# Editing a nanobody against sigma-24

The starting design is a nanobody whose three CDR loops rest on a helical face of its target, RNA polymerase subunit sigma-24 from Cytophagales. All structures and binding effects here are computed rather than measured.

Target: MDEIQLWTAFQSGDEEAYTKLYQLHIRAMYRYGMSLVAASEAFVLDCVHDVFTEIWVKRTRLTTPTSVRHYLLKALKIRIIHLLERKEHPFQSLTETDYDALWTEPNDLELLEELEAVNSRKERLLRLIAQLPPRQQEALKLRFVENMNYNQIGDVMDVNHQSAKNLVFRAVEKLRGWVILPFLTFFIFFMNK

Starting nanobody: QVQLVESGGALVQPGGSLRLSCAASGFSPMIPSMRWYRQAPGKEREWVAAIYDFGNIATYEDSVKGRFTISRDDARNTVYLQMNSLKPEDTAVYYCAARGFFLGRYPAGSGPLIHWGQGTQVTVSS

Here is the predicted structure of the unmutated complex.
Amino acid sequence: MDEIQLWTAFQSGDEEAYTKLYQLHIRAMYRYGMSLVAASEAFVLDCVHDVFTEIWVKRTRLTTPTSVRHYLLKALKIRIIHLLERKEHPFQSLTETDYDALWTEPNDLELLEELEAVNSRKERLLRLIAQLPPRQQEALKLRFVENMNYNQIGDVMDVNHQSAKNLVFRAVEKLRGWVILPFLTFFIFFMNK
Amino acid sequence: QVQLVESGGALVQPGGSLRLSCAASGFSPMIPSMRWYRQAPGKEREWVAAIYDFGNIATYEDSVKGRFTISRDDARNTVYLQMNSLKPEDTAVYYCAARGFFLGRYPAGSGPLIHWGQGTQVTVSS
């Protein structure tokens, strides 16, 4: 059964089709989520589960995507971004309105190319990060692993907001000089928030 | 119908080891992400460990890291909690719990559903 047939069946309430869609896509979604943000594996997997919960709730209202895989990867990206923007609020369950605000039909072939490149480049990126000056490594970790804004990074590192921003910027610029990857474009996107 | 049955709770001496089991039924085709909680007398239930349905990724509460190991056997629909170096502070009723989104019972506007077992008593004393 092709993926569009699975999608149609899941929309009709077929729980086996829904589970099959999850099994087919969980590995790719996990790899992509881990490439987007320096957060825990648990955070990324919870986001994947949130995506699948939302599509089940909204199943009868979803359009049929051109590519199920691209749709799910985009949905995961949107969910991750939404949670990172709301981290400073008390944890709340998603509502149907929240899901509507997050769900636009994915149309980004660049996401597929990035996914295909990420596995072999992740190990290289980690080695390159380890070559950064120690203060740049710390700033990068605080920004992406600990999800701190530049004021918070400045407080931790005993520097002002602009110095914290410059440390992260210099770290990203060095990585960009060593690797020309769409992956770094996504990190710059998260940093400008 | 979803059912979770814990077993393996016992009386054990400090420094001892114990393995808890959680048999999960009613999930198809596989068990979801599973968690262990515990509740000591007079205290609120607290999270102990979680294991995800992908990659055997496991997370632990700080006080049990390095002593407890969560694992899953998907062929047997069972989750385990290996508890080593047990302390009197670990005395509690231990509950397994499942996050039940796979069965389509996740209503709009609510968080992930948690299905609970009945619990198994672990007592650590000399």
């Amino acid at each position: 059964m092709d993926e569009i047939q699975l999608w149609t069946a899941f929309q009709s309430g077929d729980e086996e089709a829904y589970t099959k869609l999850y099994q087919l896509h969980i590995r790719a979604m996990y790899r992509y989520g881990m490439s987007l943000v320096a957060a825990s594996e648990a955070f990324v997997l919870d986001c994947v589960h949130d995506v699948f919960t939302e599509i089940w709730v909204k199943r009868t209202r979803l359009t049929t995507p051109t590519s199920v895989r691209h749709y799910l990867l985009k949905a995961l990206k949107i969910r991750i971004i939404h949670l990172l923007e709301r981290k400073e609020h008390p944890f709340q369950s998603l509502t149907e309105t929240d899901y509507d605000a997050l769900w636009t039909e994915p149309n980004d072939l660049e996401l597929l190319e990035e996914l295909e490149a990420v596995n072999s480049r992740k190990e290289r990126l980690l080695r390159l990060i380890a070559q950064l000056p120690p203060r740049q490594q710390e700033a990068l970790k605080l920004r992406f692993v600990e999800n701190m804004n530049y004021n918070q990074i400045g407080d931790v590192m005993d520097v002002n907001h602009q110095s914290a921003k410059n440390l992260v910027f210099r770290a990203v610029e060095k990585l960009r000089g060593w690797v020309i990857l769409p992956f770094l474009t996504f990190f710059i996107f998260f940093m400008n928030k | 119908q979803v059912q979770l049955v814990e077993s393996g709770g016992a009386l054990v001496q400090p420094g001892g080891s114990l393995r808890l089991s959680c048999a999960a039924s009613g999930f198809s085709p596989m068990i979801p992400s599973m968690r262990w909680y515990r509740q000591a007398p007079g205290k609120e239930r607290e999270w102990v460990a979680a294991i995800y349905d992908f990659g055997n990724i496991a997370t632990y509460e700080d006080s049990v890291k390095g002593r407890f190991t969560i694992s899953r056997d998907d062929a047997r629909n069972t989750v385990y909690l290996q508890m080593n170096s047990l302390k009197p502070e670990d005395t509690a009723v231990y509950y397994c719990a499942a996050r039940g989104f796979f069965l389509g019972r996740y209503p709009a506007g609510s968080g992930p559903l948690i299905h609970w077992g009945q619990g198994t008593q672990v007592t650590v004393s000399s």

Numbering runs sequentially along each chain, and every edit is to the nanobody. Each step is compared with the baseline, the best design so far.

## F to I at position 54, F to M at position 101

Binder F54 lies against target I26, R27, Y30 and L45, and binder F101 against target Y18, Y22 and H49. What follows when both lose their rings?

Predicted binding is about the same, so the baseline stays. In a shifted pose, I54 retains target I26 and L45, while M101 meets target Y18, Y22 and F52. New contacts may offset lost ones.

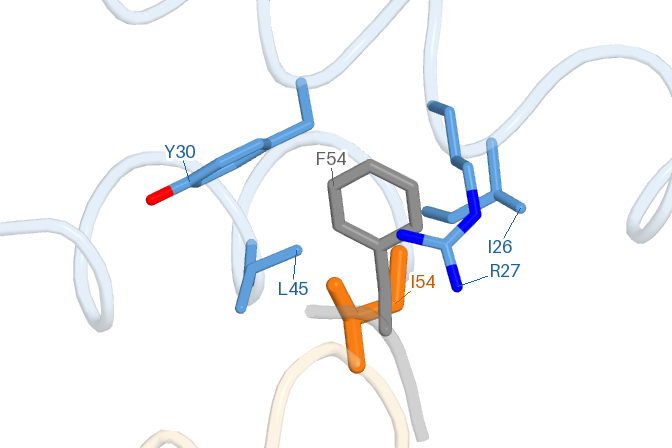
F (gray) to I (orange) at position 54, with target I26, R27, Y30 and L45 (blue). In every panel, a dashed line is a polar contact in that particular model; the text goes by what most predictions agree on, which may be fewer bonds.

## F to P at position 54, Y to S at position 106

Binder F54 covers the patch around target I26, while binder Y106 has no steady partner. How does this pair fare?

Computed binding goes down sharply, with no reliable pose. P may distort CDR2, though neither edit is isolated.

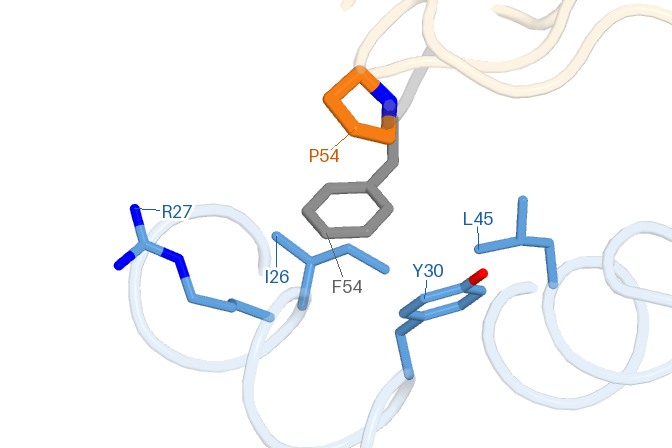
F to P at position 54, overlaid on the earlier pose beside target I26, R27, Y30 and L45.

## D to N at position 53

Binder D53 hydrogen-bonds to target Y22 and H49. What does a neutral amide do here?

Predicted binding is far weaker, and placement becomes uncertain. Since shape hardly changes, charge or hydrogen-bond acceptance probably matters.

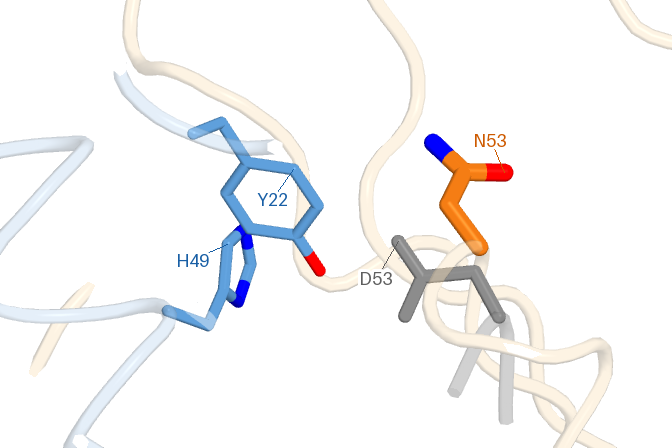
D to N at position 53, with target Y22 and H49.

## Y to L at position 52, R to W at position 99

Binder Y52 touches target A42 and L45 and hydrogen-bonds to D46; binder R99 forms a salt bridge with target D50. What comes of more hydrophobic replacements?

The pair is computed to be very unfavorable, leaving no dependable pose. Losing the Y52 ring and hydroxyl may contribute.

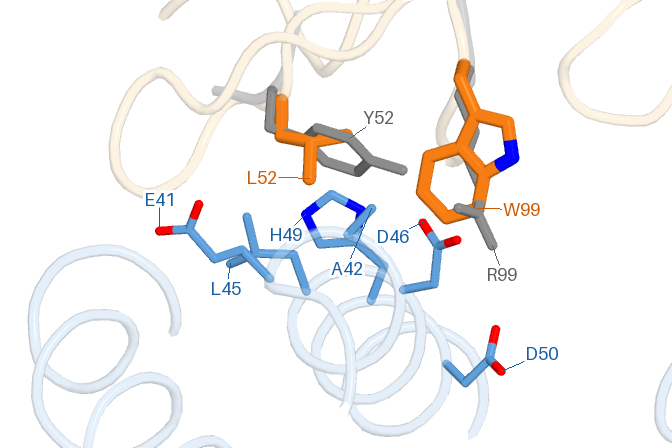
Y to L at position 52 and R to W at position 99, overlaid on the earlier pose near target D46 and D50.

## R to H at position 35, L to K at position 103

Binder R35 only grazes target D46, as binder L103 does target E15. How does binding respond?

Predicted binding is much stronger, making this the baseline. Neither new residue holds a steady contact. The pose shifts: binder P32 and R99 gain contacts with target H49, and binder D53 leaves target Y22. These changes do not clearly explain the gain.

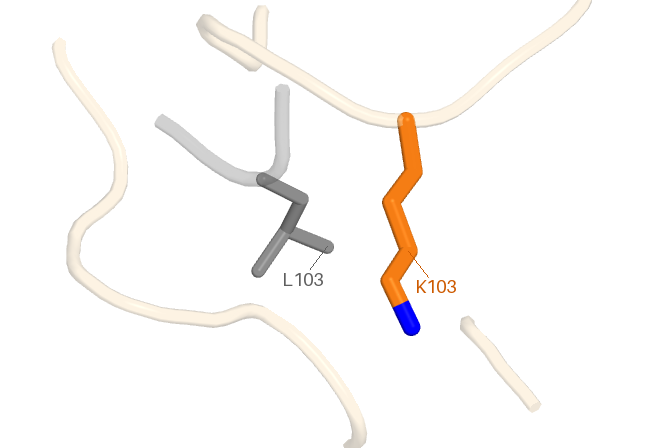
L to K at position 103, with the old binder overlaid on the new pose.

## I to Y at position 57, F to Q at position 102

Binder I57 meets target Y30, E41 and L45; binder F102 meets target E15, Y18 and W56. What happens with more polar residues?

The variant is far inferior by the score. The pose moves, Y57 keeps only target L45, and Q102 has no stable partner. Lost nonpolar packing is a likely cause.

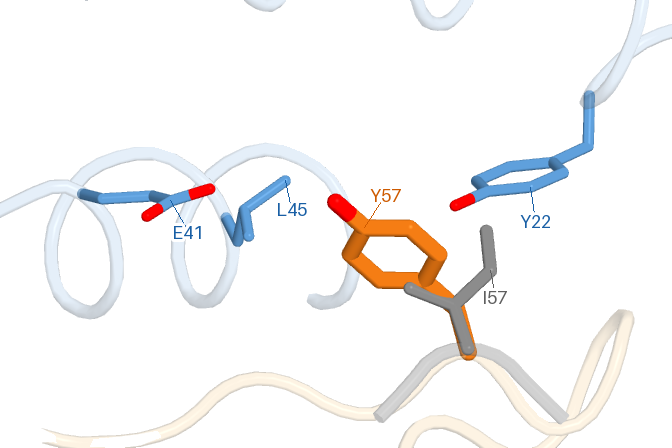
I to Y at position 57 in the new pose, with target Y22, E41 and L45.

## M to S at position 30, F to D at position 54

Binder M30 rests on target Y22, and binder F54 on the patch around target I26. How do small polar residues compare?

Computed binding goes down steeply, and no pose is convincing. Both edits remove nonpolar surface, and burying a charge near target I26 and L45 is probably costly.

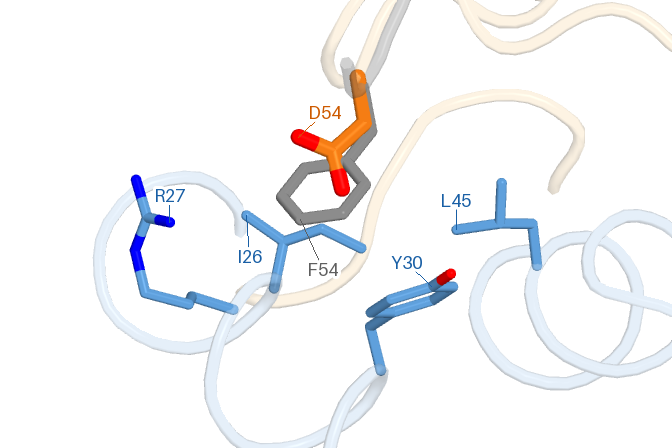
F to D at position 54, overlaid on the earlier pose beside target I26, R27, Y30 and L45.

## K to Q at position 103, I to F at position 114

Neither binder K103 nor I114 consistently touches the target. What does replacing them do?

The pair is computed to be favorable and joins the baseline. Q103 and F114 also lack steady contacts, and binder P29 leaves target T19, so the interface offers no explanation.

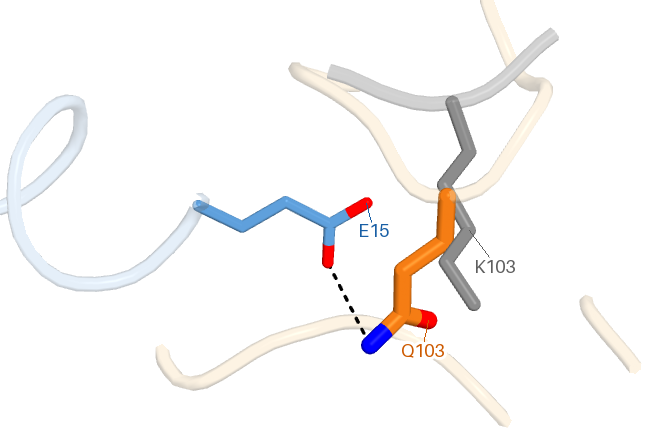
K to Q at position 103 in the new pose, with target E15.

## I to R at position 57

Binder I57 now leans on target E41. What results from a positive charge here?

Predicted binding is much weaker. R57 forms a salt bridge with target E41, but the pose shifts and binder R99 loses its hydrogen bond to target T53. The rearrangement may cost more than the bridge supplies.

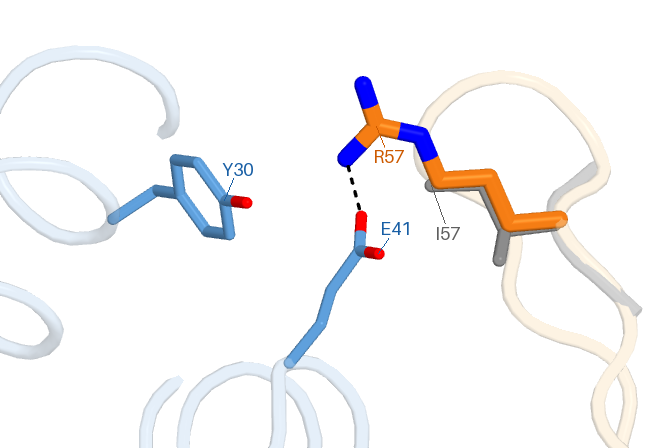
I to R at position 57 in the new pose, with target Y30 and E41.

## F to P at position 54, F to G at position 102

Binder F54 covers the patch around target I26, and binder F102 touches target E15, Y18 and W56. How do P and G fare?

They are far inferior by the score, with no trustworthy pose. Lost aromatic surface and altered loop flexibility could both contribute.

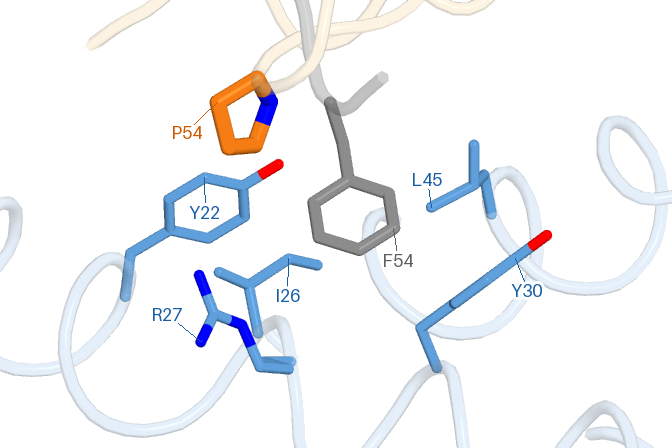
F to P at position 54, with target I26, R27, Y30 and L45.

## R to L at position 99, F to V at position 102

Binder R99 engages target H49, D50 and T53, while binder F102 meets target E15, Y18 and W56. What do smaller aliphatic residues bring?

Computed binding goes down markedly. L99 keeps only packing against target H49, and V102 just brushes target E15. Both probably lack reach, and L cannot replace the polar bonds.

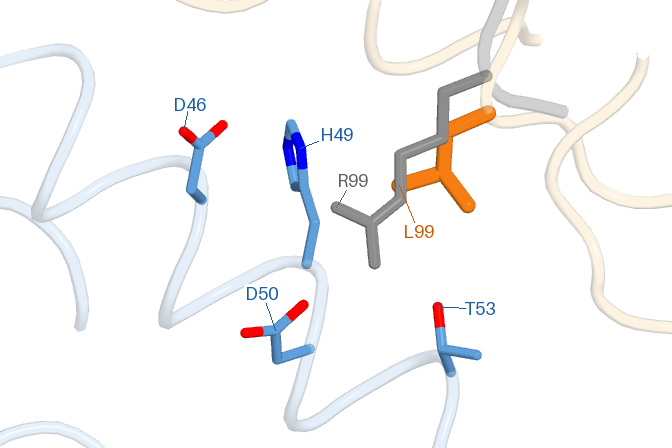
R to L at position 99, with target H49, D50 and T53.

## F to Y at position 54, T to Y at position 59

Binder F54 occupies the patch around target I26, and binder T59 touches target A42. What happens with Y at both?

Predicted binding is weaker. In a shifted pose, Y54 keeps the same partners and Y59 adds hydrogen bonds to target E41 and A42. The contacts leave the decline unexplained.

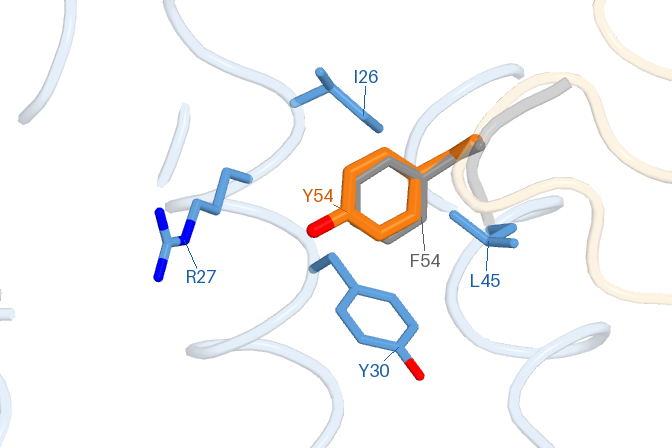
F to Y at position 54, with target I26, R27, Y30 and L45.

## Y to N at position 52, R to K at position 99

Binder Y52 spans target A42, L45, D46 and H49; binder R99 bonds with target H49, D50 and T53. How do other polar residues compare?

They are computed to be highly unfavorable, and the pose is unresolved. N may be too short, and K offers fewer hydrogen-bonding options than R.

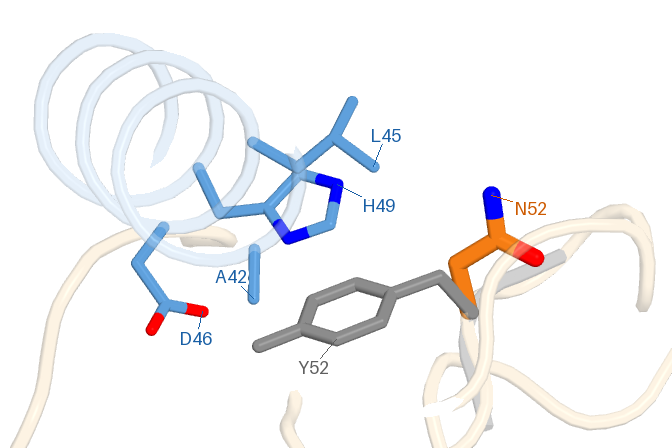
Y to N at position 52, overlaid on the earlier pose beside target A42, L45, D46 and H49.

## Y to V at position 52, P to Y at position 112

Binder Y52 hydrogen-bonds to target D46, while binder P112 has no regular partner. What is the combined effect?

Predicted binding is far weaker, without a reliable placement. Every variant replacing Y52 fares similarly, suggesting that it matters, although none changes it alone.

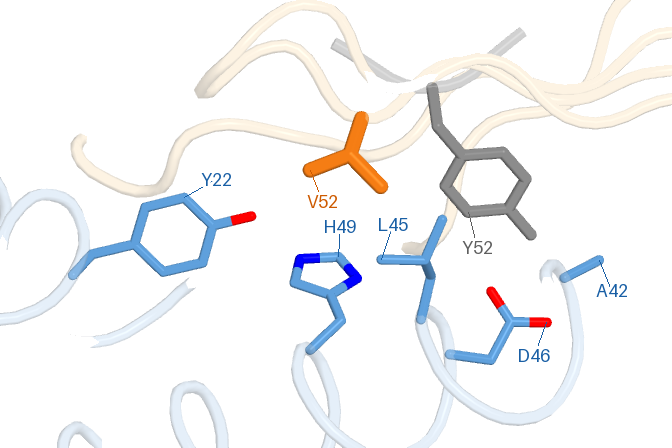
Y to V at position 52, with target A42, L45, D46 and H49.

## R to W at position 99

Binder R99 pairs with target D50 and hydrogen-bonds to T53 and the H49 backbone. What does W do on its own?

Computed binding goes up, and the edit is kept. The pose shifts, and W99 lies against target Y22, H49 and F52 while hydrogen-bonding to T53. Aromatic packing plausibly outweighs the lost salt bridge, which implicates Y to L at position 52 in the earlier paired decline, albeit on a different baseline.

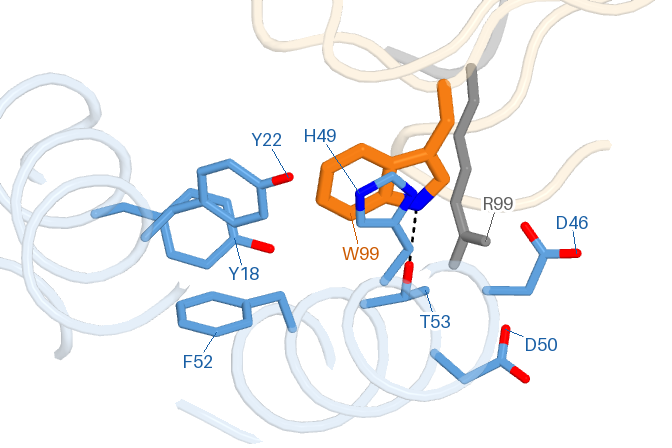
R to W at position 99, with target Y22, H49, D50, F52 and T53.

## What this target wants

The best design carries H35, W99, Q103 and F114, and its predicted binding is far stronger than at the start.

Final nanobody: QVQLVESGGALVQPGGSLRLSCAASGFSPMIPSMHWYRQAPGKEREWVAAIYDFGNIATYEDSVKGRFTISRDDARNTVYLQMNSLKPEDTAVYYCAAWGFFQGRYPAGSGPLFHWGQGTQVTVSS

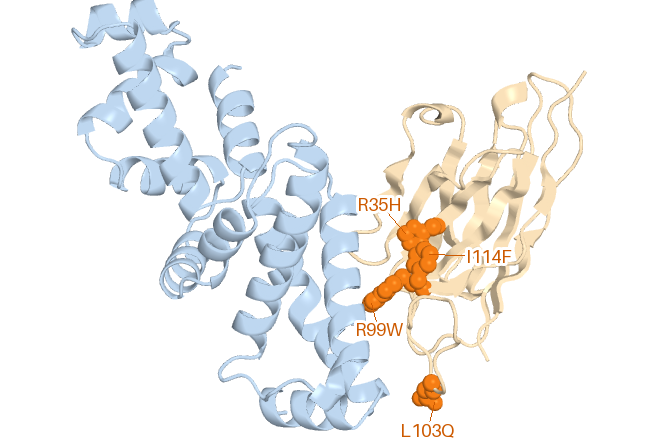
The final complex, with the target pale blue, the binder pale orange and changed side chains as orange spheres.

The predictions favor aromatic side chains across these helices: binder Y52 bonding to target D46, binder F54 covering target I26, R27, Y30 and L45, and binder W99 beside target Y22, H49 and F52. Binder F101 adds packing around target Y18, though nonpolar I54 and M101 are tolerated together. The predictions also favor keeping binder D53 and I57, along with H35, Q103 and F114, whose individual roles remain unclear.

They disfavor N at position 53, R at position 57, and paired edits that shrink binder Y52 or F102 or put P or D at position 54. An extra salt bridge or hydrogen bond does not by itself ensure stronger predicted binding.